Side-chain swaps in a nanobody against a Micrococcales phospholipase/carboxylesterase/thioesterase domain protein

The starting design was a 125-residue nanobody, modelled with all three CDR loops against a patch of helices and loops on its target, a phospholipase/carboxylesterase/thioesterase domain-containing protein from Micrococcales. Nothing was measured in a laboratory: every structure and outcome was computed.

Target: MTELSIDPELVVWSAEPEARHQHPLVVVMHGRGADEHDLAGLFPLLPAGFVYASLRAPHPAGPGFAWFDDTVEAPGDPRLASADAMADAVLAWLRRLPWQPTTVGALGFSQGGAMAAHLLRQGQGIVSFAVNMSGFAVSGSHPADAALAAAPPPAYWGRGSADPLFFPELVHRSETWLSRHTTLTSAVYPGLGHSVSDEMLRDVVDFLEARL

Starting design: EVQLVESGGGLVQPGGSLRLSCAASGFYVILWNMYWVRQAPGKGLEWVSEIRWLSSSTKYPQSVRGRFTISRDNAKNTLYLQMNSLRPEDTAVYYCAKGPTNNWKEDVDLEDLVRGQGTLVTVSS

Predicted complex (target, then binder):
Amino acid sequence: MTELSIDPELVVWSAEPEARHQHPLVVVMHGRGADEHDLAGLFPLLPAGFVYASLRAPHPAGPGFAWFDDTVEAPGDPRLASADAMADAVLAWLRRLPWQPTTVGALGFSQGGAMAAHLLRQGQGIVSFAVNMSGFAVSGSHPADAALAAAPPPAYWGRGSADPLFFPELVHRSETWLSRHTTLTSAVYPGLGHSVSDEMLRDVVDFLEARL
Amino acid sequence: EVQLVESGGGLVQPGGSLRLSCAASGFYVILWNMYWVRQAPGKGLEWVSEIRWLSSSTKYPQSVRGRFTISRDNAKNTLYLQMNSLRPEDTAVYYCAKGPTNNWKEDVDLEDLVRGQGTLVTVSS
């Protein structure tokens, strides 16, 4: 089994090394079966006031990679301990940066969206906002939940009304956790499946700009 | 309103190269499966390349593989087709096309694609 770590040499940055420290950071996390290049294609469309770092997930998944091990974790319902361990790997990478970002946000699609939300839980003050595109909330009670409910960080959660991965129980779990533990901006896009629409992207840009 | 405007076509000798451009507006090209399709005189539509949404994954039919390259510039919202080693049978009107859905693995009917007006490529001695 591969140790859970983020390979710093595979990170796709929106800026050259000398410019990275001049901006707040957004960590970018792809969906299952994709890689660090997928969401990096969005960088020219995202607010220029952040620097973006797109990470490669450490588990193999078909032609790409995944945040949760497909051989042991249920789709849309990874164990809390597994999500915590993956978040710790992302945090370890953040702590090893050669500078300390003034603000760190997280953004992701699908599994990566679930990771963005989970970094609010496991990250305890290191990640101060999350963009969850078509992702879920990890089930279970977390030690940080009470503190999050008391001082909820900003989060965006968007999903398609036709997304086949969002069966009713998953919707209820995700909505319940996000609404109780974040200052939530949410939307359901009519007719959209498991993807990112032009309208979703514009709403994500608005959310990110409000964080600057 | 979705608009696609193709350019870069023209007359070229066999073995030559052309680069087609497609300026898109009303949507972000990175968020959609995008295609180049062509129609030779008297024939139906034939797809000649696909670039998948978000990813750099591309597909080509055997007739153009190794000769044609689809790409996009996300900042300019523009799709490209680099055509090398052109042959007379590549003579066609070339259309930039937006897929009907984003990312589901379904068969795509070429007539359902949203297309521009096309640009004529003529490969002749």

Numbering runs sequentially along each chain, not by an antibody scheme. In CDR1, Tyr28, Ile30 and Leu31 lay against a surface that included target Leu42, Leu45 and Leu201, while Trp32 hydrogen-bonded to target Asp198. CDR2 added nonpolar contacts through Trp53 and Leu54, and Asn102 of CDR3 reached the target loop around Ser195. From the framework, Asn74 hydrogen-bonded to the backbone of target Gly41, and Ala75 met target Pro44. Each mutant was built on and compared with the incumbent, the best design so far.

1. Ile30→Leu/Leu54→Phe changed a CDR1 residue touching target Gly41 and Leu42 and a CDR2 residue touching target Leu39 and Leu42. Under these swaps, the predicted interface became far weaker, and the start remained the incumbent. No reliable pose emerged. Both positions stayed hydrophobic, which suggested a problem of shape at one or both.

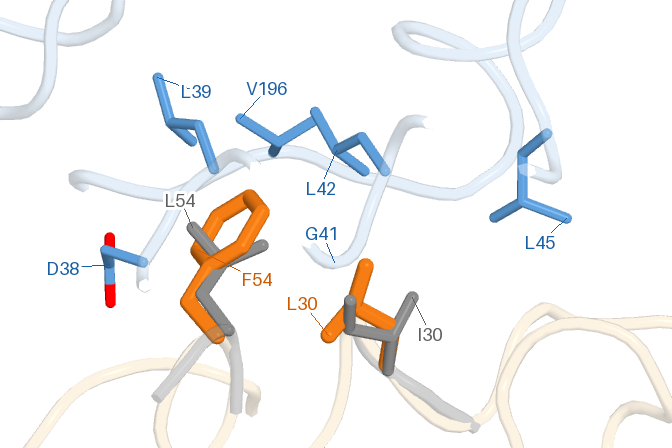
Ile30→Leu/Leu54→Phe near target Leu39, Gly41 and Leu42, with old side chains gray, new ones orange and target residues blue. Only one of the repeated predictions is pictured each time, with dashes for its possible hydrogen bonds; a bond that most other predictions lack is treated as absent in the text.

2. Asn102→Leu replaced the CDR3 residue that hydrogen-bonded to target Ser195 and the backbone of target Val196. Predicted affinity showed a steep decline from the incumbent. The binder could not be placed with confidence. Leucine is close to asparagine in size but nonpolar, and probably suited the polar groups of this target loop poorly.

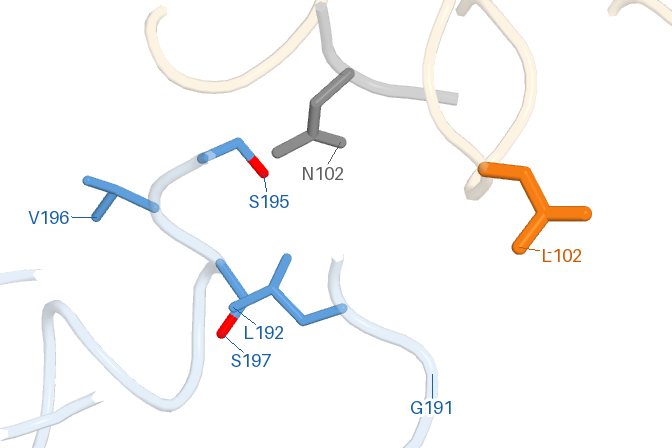
Asn102→Leu, laid onto the earlier design's pose, beside target Ser195, Val196 and Ser197.

3. Tyr28→Gln altered the CDR1 residue that rested on target Leu45, Asp198 and Leu201 and hydrogen-bonded through its backbone to that aspartate. Modelled with the target, the mutant seemed a much weaker binder. Its position was uncertain. Glutamine offers the same backbone, so the missing ring was the likelier cause.

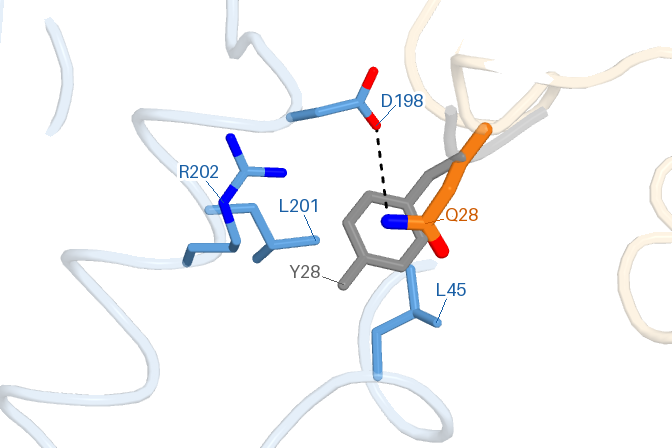
Tyr28→Gln with target Leu45, Asp198, Leu201 and Arg202.

4. Trp53→Tyr changed the CDR2 aromatic that lay against target Phe109, Ser195 and Val196. Against the incumbent, the swap was predicted to leave a far poorer binder. No dependable contacts could be read. Aromatic character alone was apparently insufficient, perhaps because a single ring covers less surface than an indole.

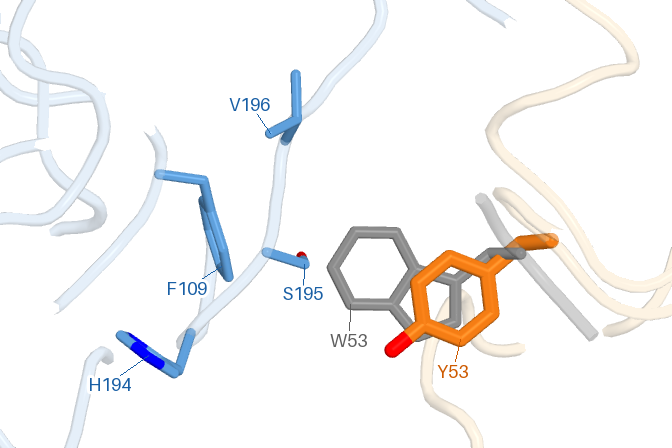
Trp53→Tyr with target Phe109, Ser195 and Val196.

5. Tyr28→Arg/Leu54→Asp put a positive charge where tyrosine met target Leu45, Asp198 and Leu201, and a negative one where leucine met target Leu39 and Leu42. The mutant was expected to bind far worse. It found no convincing pose. Arginine can pair with aspartate, but the cost of burying either charge among leucines plausibly dominated.

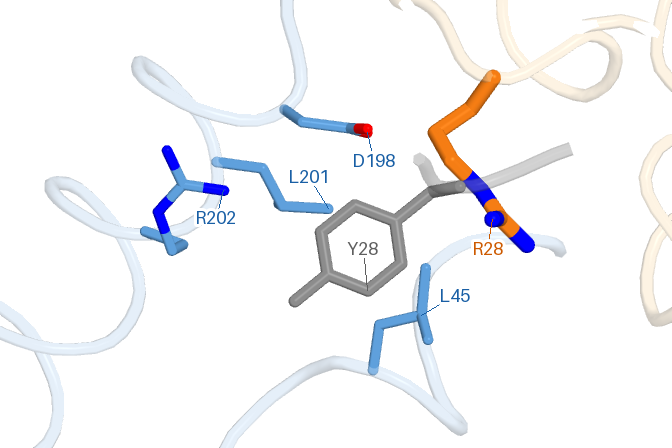
Tyr28→Arg with target Leu45, Asp198 and Leu201.

6. Leu31→Tyr/Trp53→Met enlarged the CDR1 residue touching target Val196, Asp198 and Leu201 and replaced the indole beside target Phe109 with a flexible chain. With these swaps in the binder, computed affinity fell sharply. The complex was left unsettled. Crowding at binder position 31 or lost surface at 53 could each have been responsible.

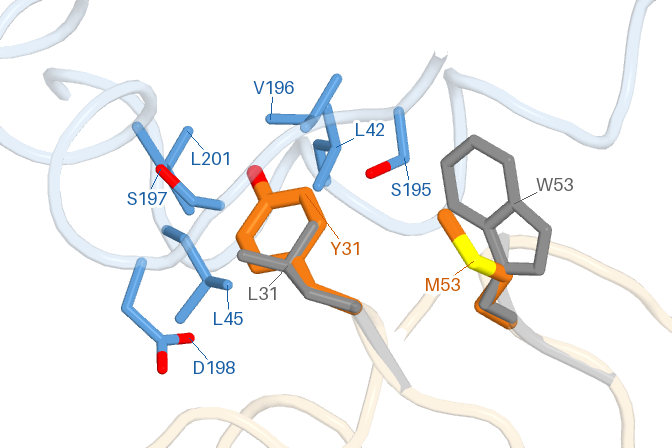
Leu31→Tyr/Trp53→Met, laid onto the earlier design's pose, near target Ser195, Val196, Asp198 and Leu201.

7. Val29→Ile/Trp53→His combined a swap at a CDR1 residue lacking steady target contact with a smaller ring against target Phe109, Ser195 and Val196. Under this pair, the modelled interface became far weaker. No trustworthy arrangement resulted. The outcome fitted a need for tryptophan at binder position 53, although an effect of Ile29 on CDR1 could not be excluded.

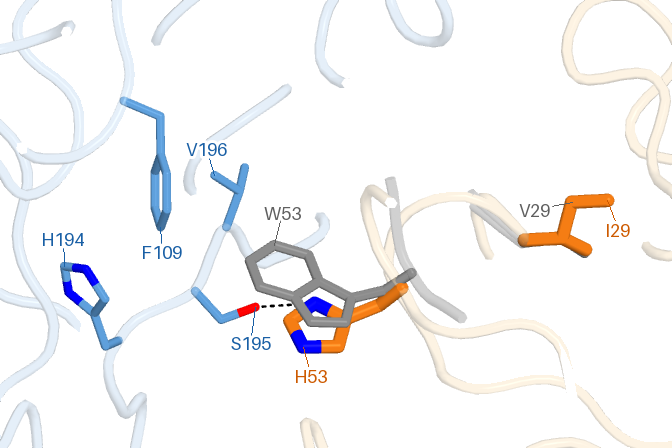
Val29→Ile/Trp53→His with target Phe109, His194, Ser195 and Val196.

8. Ile30→Leu, now alone, moved a methyl branch in the side chain touching target Gly41 and Leu42. The prediction was a large drop in affinity from the incumbent. Placement was again doubtful. Glycine leaves a helix backbone exposed, and isoleucine's β-branched shape may have fitted that surface closely. This swap was enough to account for the first mutant's loss, leaving the effect of Leu54→Phe unknown.

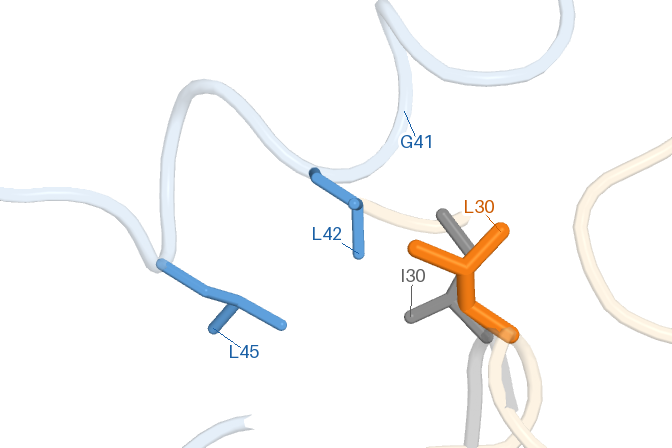
Ile30→Leu with target Gly41, Leu42 and Leu45.

9. Tyr28→Leu exchanged the ring on target Leu45, Asp198 and Leu201 for a branched aliphatic group. In the modelled complex, this appeared to be a much weaker binder. Its contacts could not be assigned. Hydrophobicity alone seemed inadequate, perhaps because spanning the two target leucines took a longer, flatter side chain.

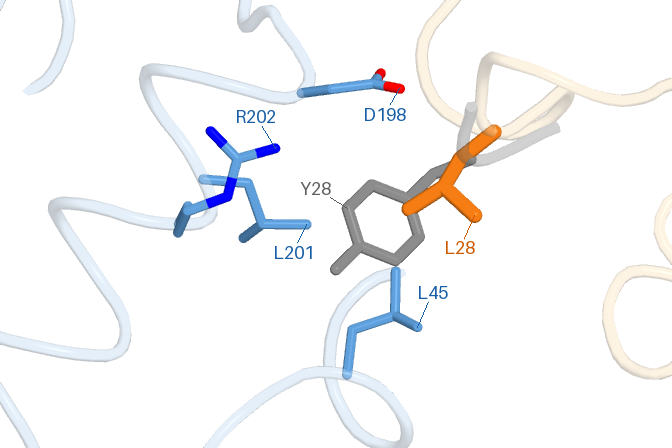
Tyr28→Leu with target Leu45, Asp198 and Leu201.

10. Gly26→Lys/Leu31→Lys placed two positive charges in CDR1, where glycine had grazed target Asp198 and leucine had sat against target Val196, Asp198 and Leu201. The pair was predicted to make a far poorer binder than the incumbent. With no credible pose, there was no evidence of a salt bridge. Losing leucine's nonpolar fit or glycine's backbone freedom may have been the cause.

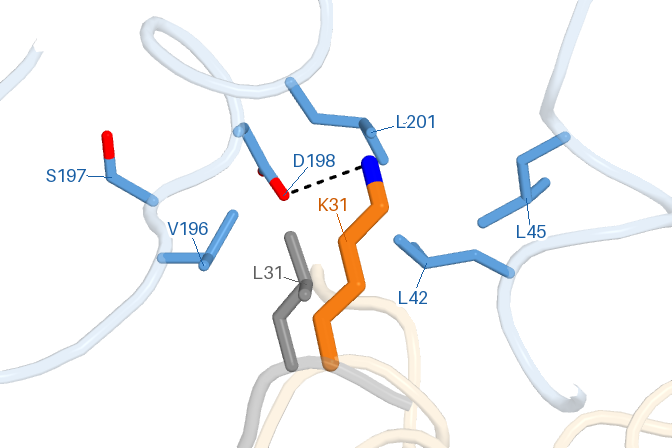
Leu31→Lys with target Val196, Asp198 and Leu201.

11. Tyr28→Ser kept a hydroxyl but removed the ring that covered target Leu45, Asp198 and Leu201. By prediction, the mutant bound far worse. It had no well-defined place on the target. Serine was probably too short and polar to cover either leucine.

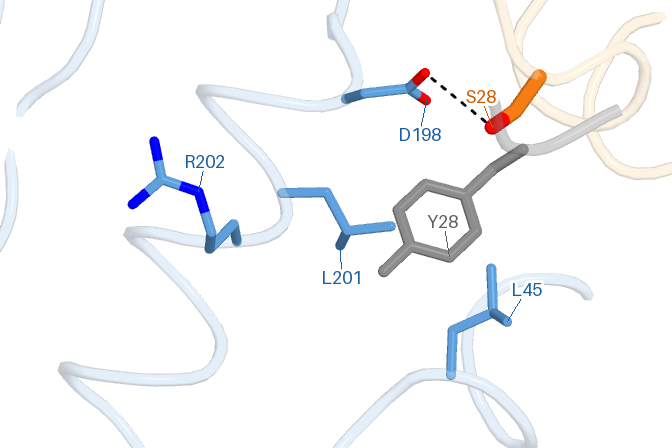
Tyr28→Ser with target Leu45, Asp198 and Leu201.

12. Tyr28→Phe/Asn102→Gln removed the hydroxyl from the ring on target Leu45, Asp198 and Leu201, and lengthened the residue bonded to target Ser195 and Val196. With both in the binder, predicted affinity held about level, so the start remained the incumbent. Phe28 kept tyrosine's contacts and added target Arg202, while Gln102 only brushed target Ser195. The hydroxyl looked dispensable, but the swaps might have been individually neutral or have offset each other.

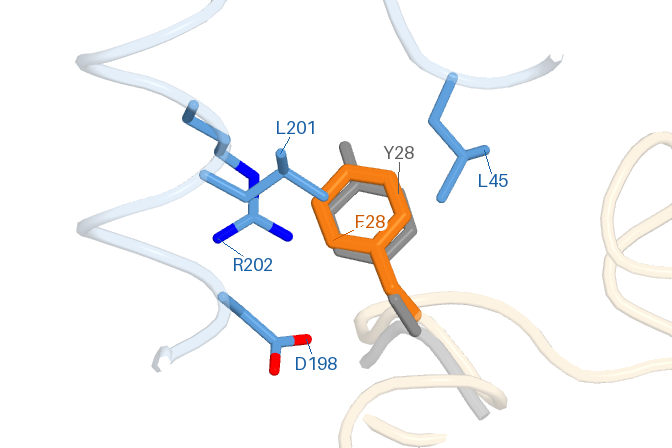
Tyr28→Phe with target Leu45, Asp198, Leu201 and Arg202.

13. Ile30→Phe/Leu54→Asp introduced a ring where isoleucine touched target Gly41 and Leu42, and a carboxylate where leucine touched target Leu39 and Leu42. Under these swaps, the computed interface became far weaker. No secure pose was found. Excess bulk against the helix and charge against the leucines were both plausible causes.

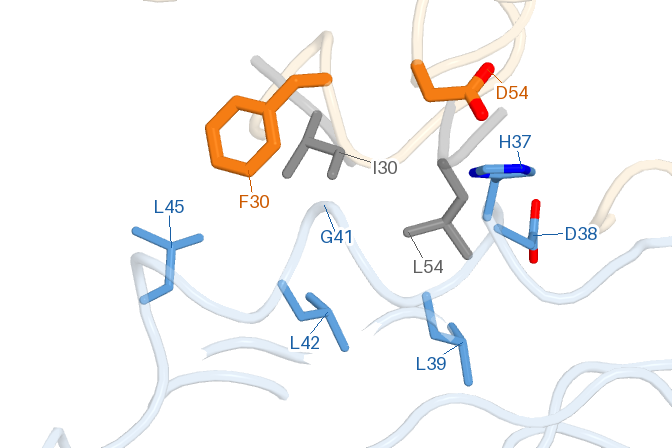
Ile30→Phe/Leu54→Asp with target Asp38, Leu39, Gly41 and Leu42.

14. Gly26→Ile/Tyr28→Met added bulk at the glycine skimming target Asp198 and put a flexible thioether in place of the ring on target Leu45, Asp198 and Leu201. Expected affinity registered a large decline from the incumbent. The binding geometry was unresolved. This agreed with the other nonaromatic swaps at binder position 28, though replacing glycine may also have strained CDR1.

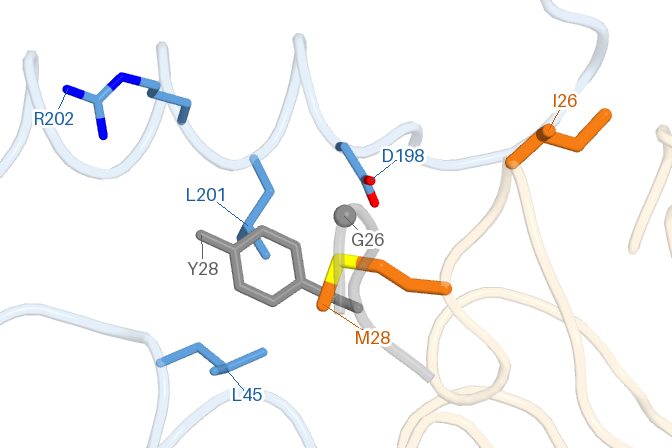
Gly26→Ile/Tyr28→Met with target Leu45, Asp198 and Leu201.

15. Asn102→Gln/Trp104→His changed two CDR3 residues, the first hydrogen-bonded to target Ser195 and Val196, the second without lasting target contact. Modelled in complex, the mutant seemed a stronger binder, and it became the incumbent, with both swaps carried forward. Neither new residue touched the target steadily, so the contacts did not explain the gain. CDR3 may have settled differently, but neither swap could be credited alone.

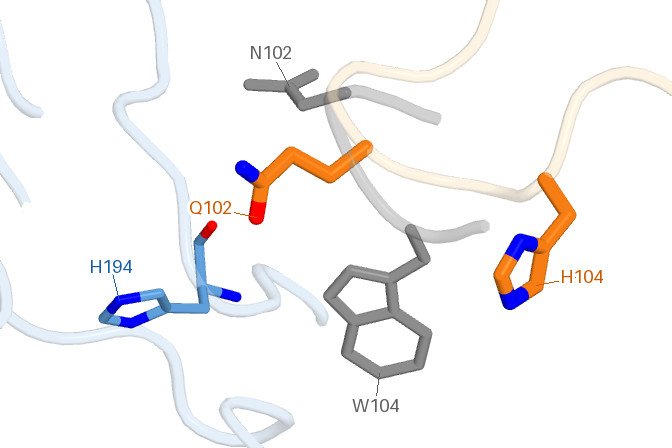
Asn102→Gln/Trp104→His near target His194, with the old binder laid onto the new pose.

16. Tyr28→Phe was made alone in the new incumbent, whose tyrosine still lay on target Leu45, Asp198 and Leu201. It was predicted to give a better binder than that incumbent, and was kept. Phe28 retained those contacts and reached target Arg202, while binder His104 gained a hydrogen bond to target Ser195. A ring without a hydroxyl may have seated more comfortably on the leucines. The level result of mutant 12 suggested that the net benefit depended on the accompanying CDR3 residues.

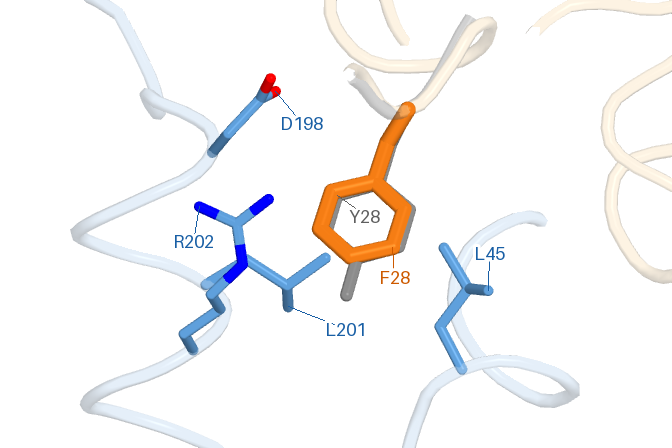
Tyr28→Phe beside target Leu45, Asp198, Leu201 and Arg202.

17. Phe27→Asn/Leu54→Lys replaced a CDR1 ring in marginal contact with target Asp198 and the CDR2 leucine on target Leu39 and Leu42. The mutant was computed to bind far worse, and the incumbent stood. Its orientation could not be trusted. Lysine probably suited the nonpolar patch poorly, although binder Phe27 might also have supported the shape of CDR1.

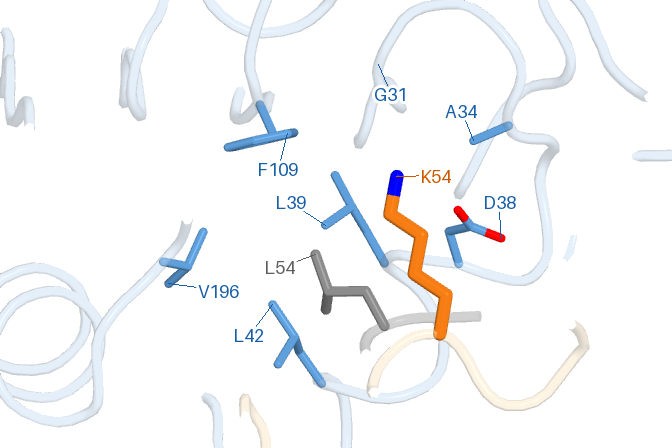
Leu54→Lys, laid onto the earlier design's pose, near target Asp38, Leu39, Leu42 and Phe109.

The best design overall was mutant 16, carrying Tyr28→Phe/Asn102→Gln/Trp104→His. It was predicted to bind far better than the start, with moderate confidence in its modelled interface.

Final design: EVQLVESGGGLVQPGGSLRLSCAASGFFVILWNMYWVRQAPGKGLEWVSEIRWLSSSTKYPQSVRGRFTISRDNAKNTLYLQMNSLRPEDTAVYYCAKGPTQNHKEDVDLEDLVRGQGTLVTVSS

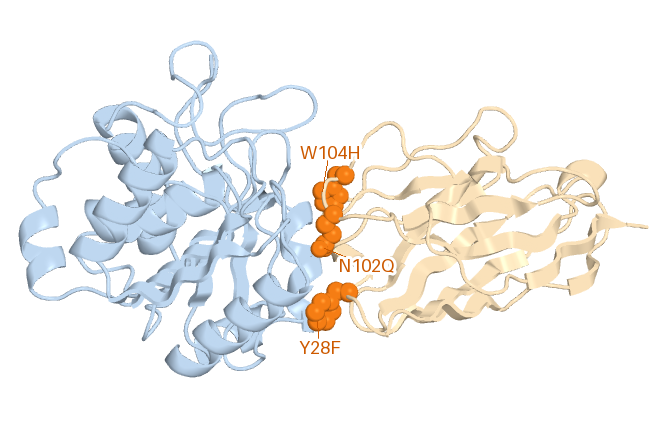
The final complex, with the target pale blue, the binder pale orange and the side chains that differ from the start as orange spheres.

The predictions favored closely fitted hydrophobic side chains in CDR1 and CDR2. Binder position 28 called for an aromatic ring over target Leu45 and Leu201, preferably phenylalanine. Position 30 favored isoleucine against target Gly41 and Leu42, and position 53 favored tryptophan against target Phe109, Ser195 and Val196. Leucine seemed worth keeping at binder positions 31 and 54, although both were changed only in pairs. Binder Trp32, Asn74 and Ala75 kept their contacts but were never varied.

In CDR3, the predictions favored polar residues facing the target loop. In the final model, binder Gln102 hydrogen-bonded through its backbone to target Ser195, bonded to the backbone of target Val196 and rested on target Ser197. Binder Asn103 bonded to the backbone of target Gly193, and binder His104 to target Ser195. On this computed evidence, the things to avoid were leucine at binder position 102, loss of the ring at 28, probably any charge against the target's leucines, and even conservative swaps such as Ile30→Leu and Trp53→Tyr.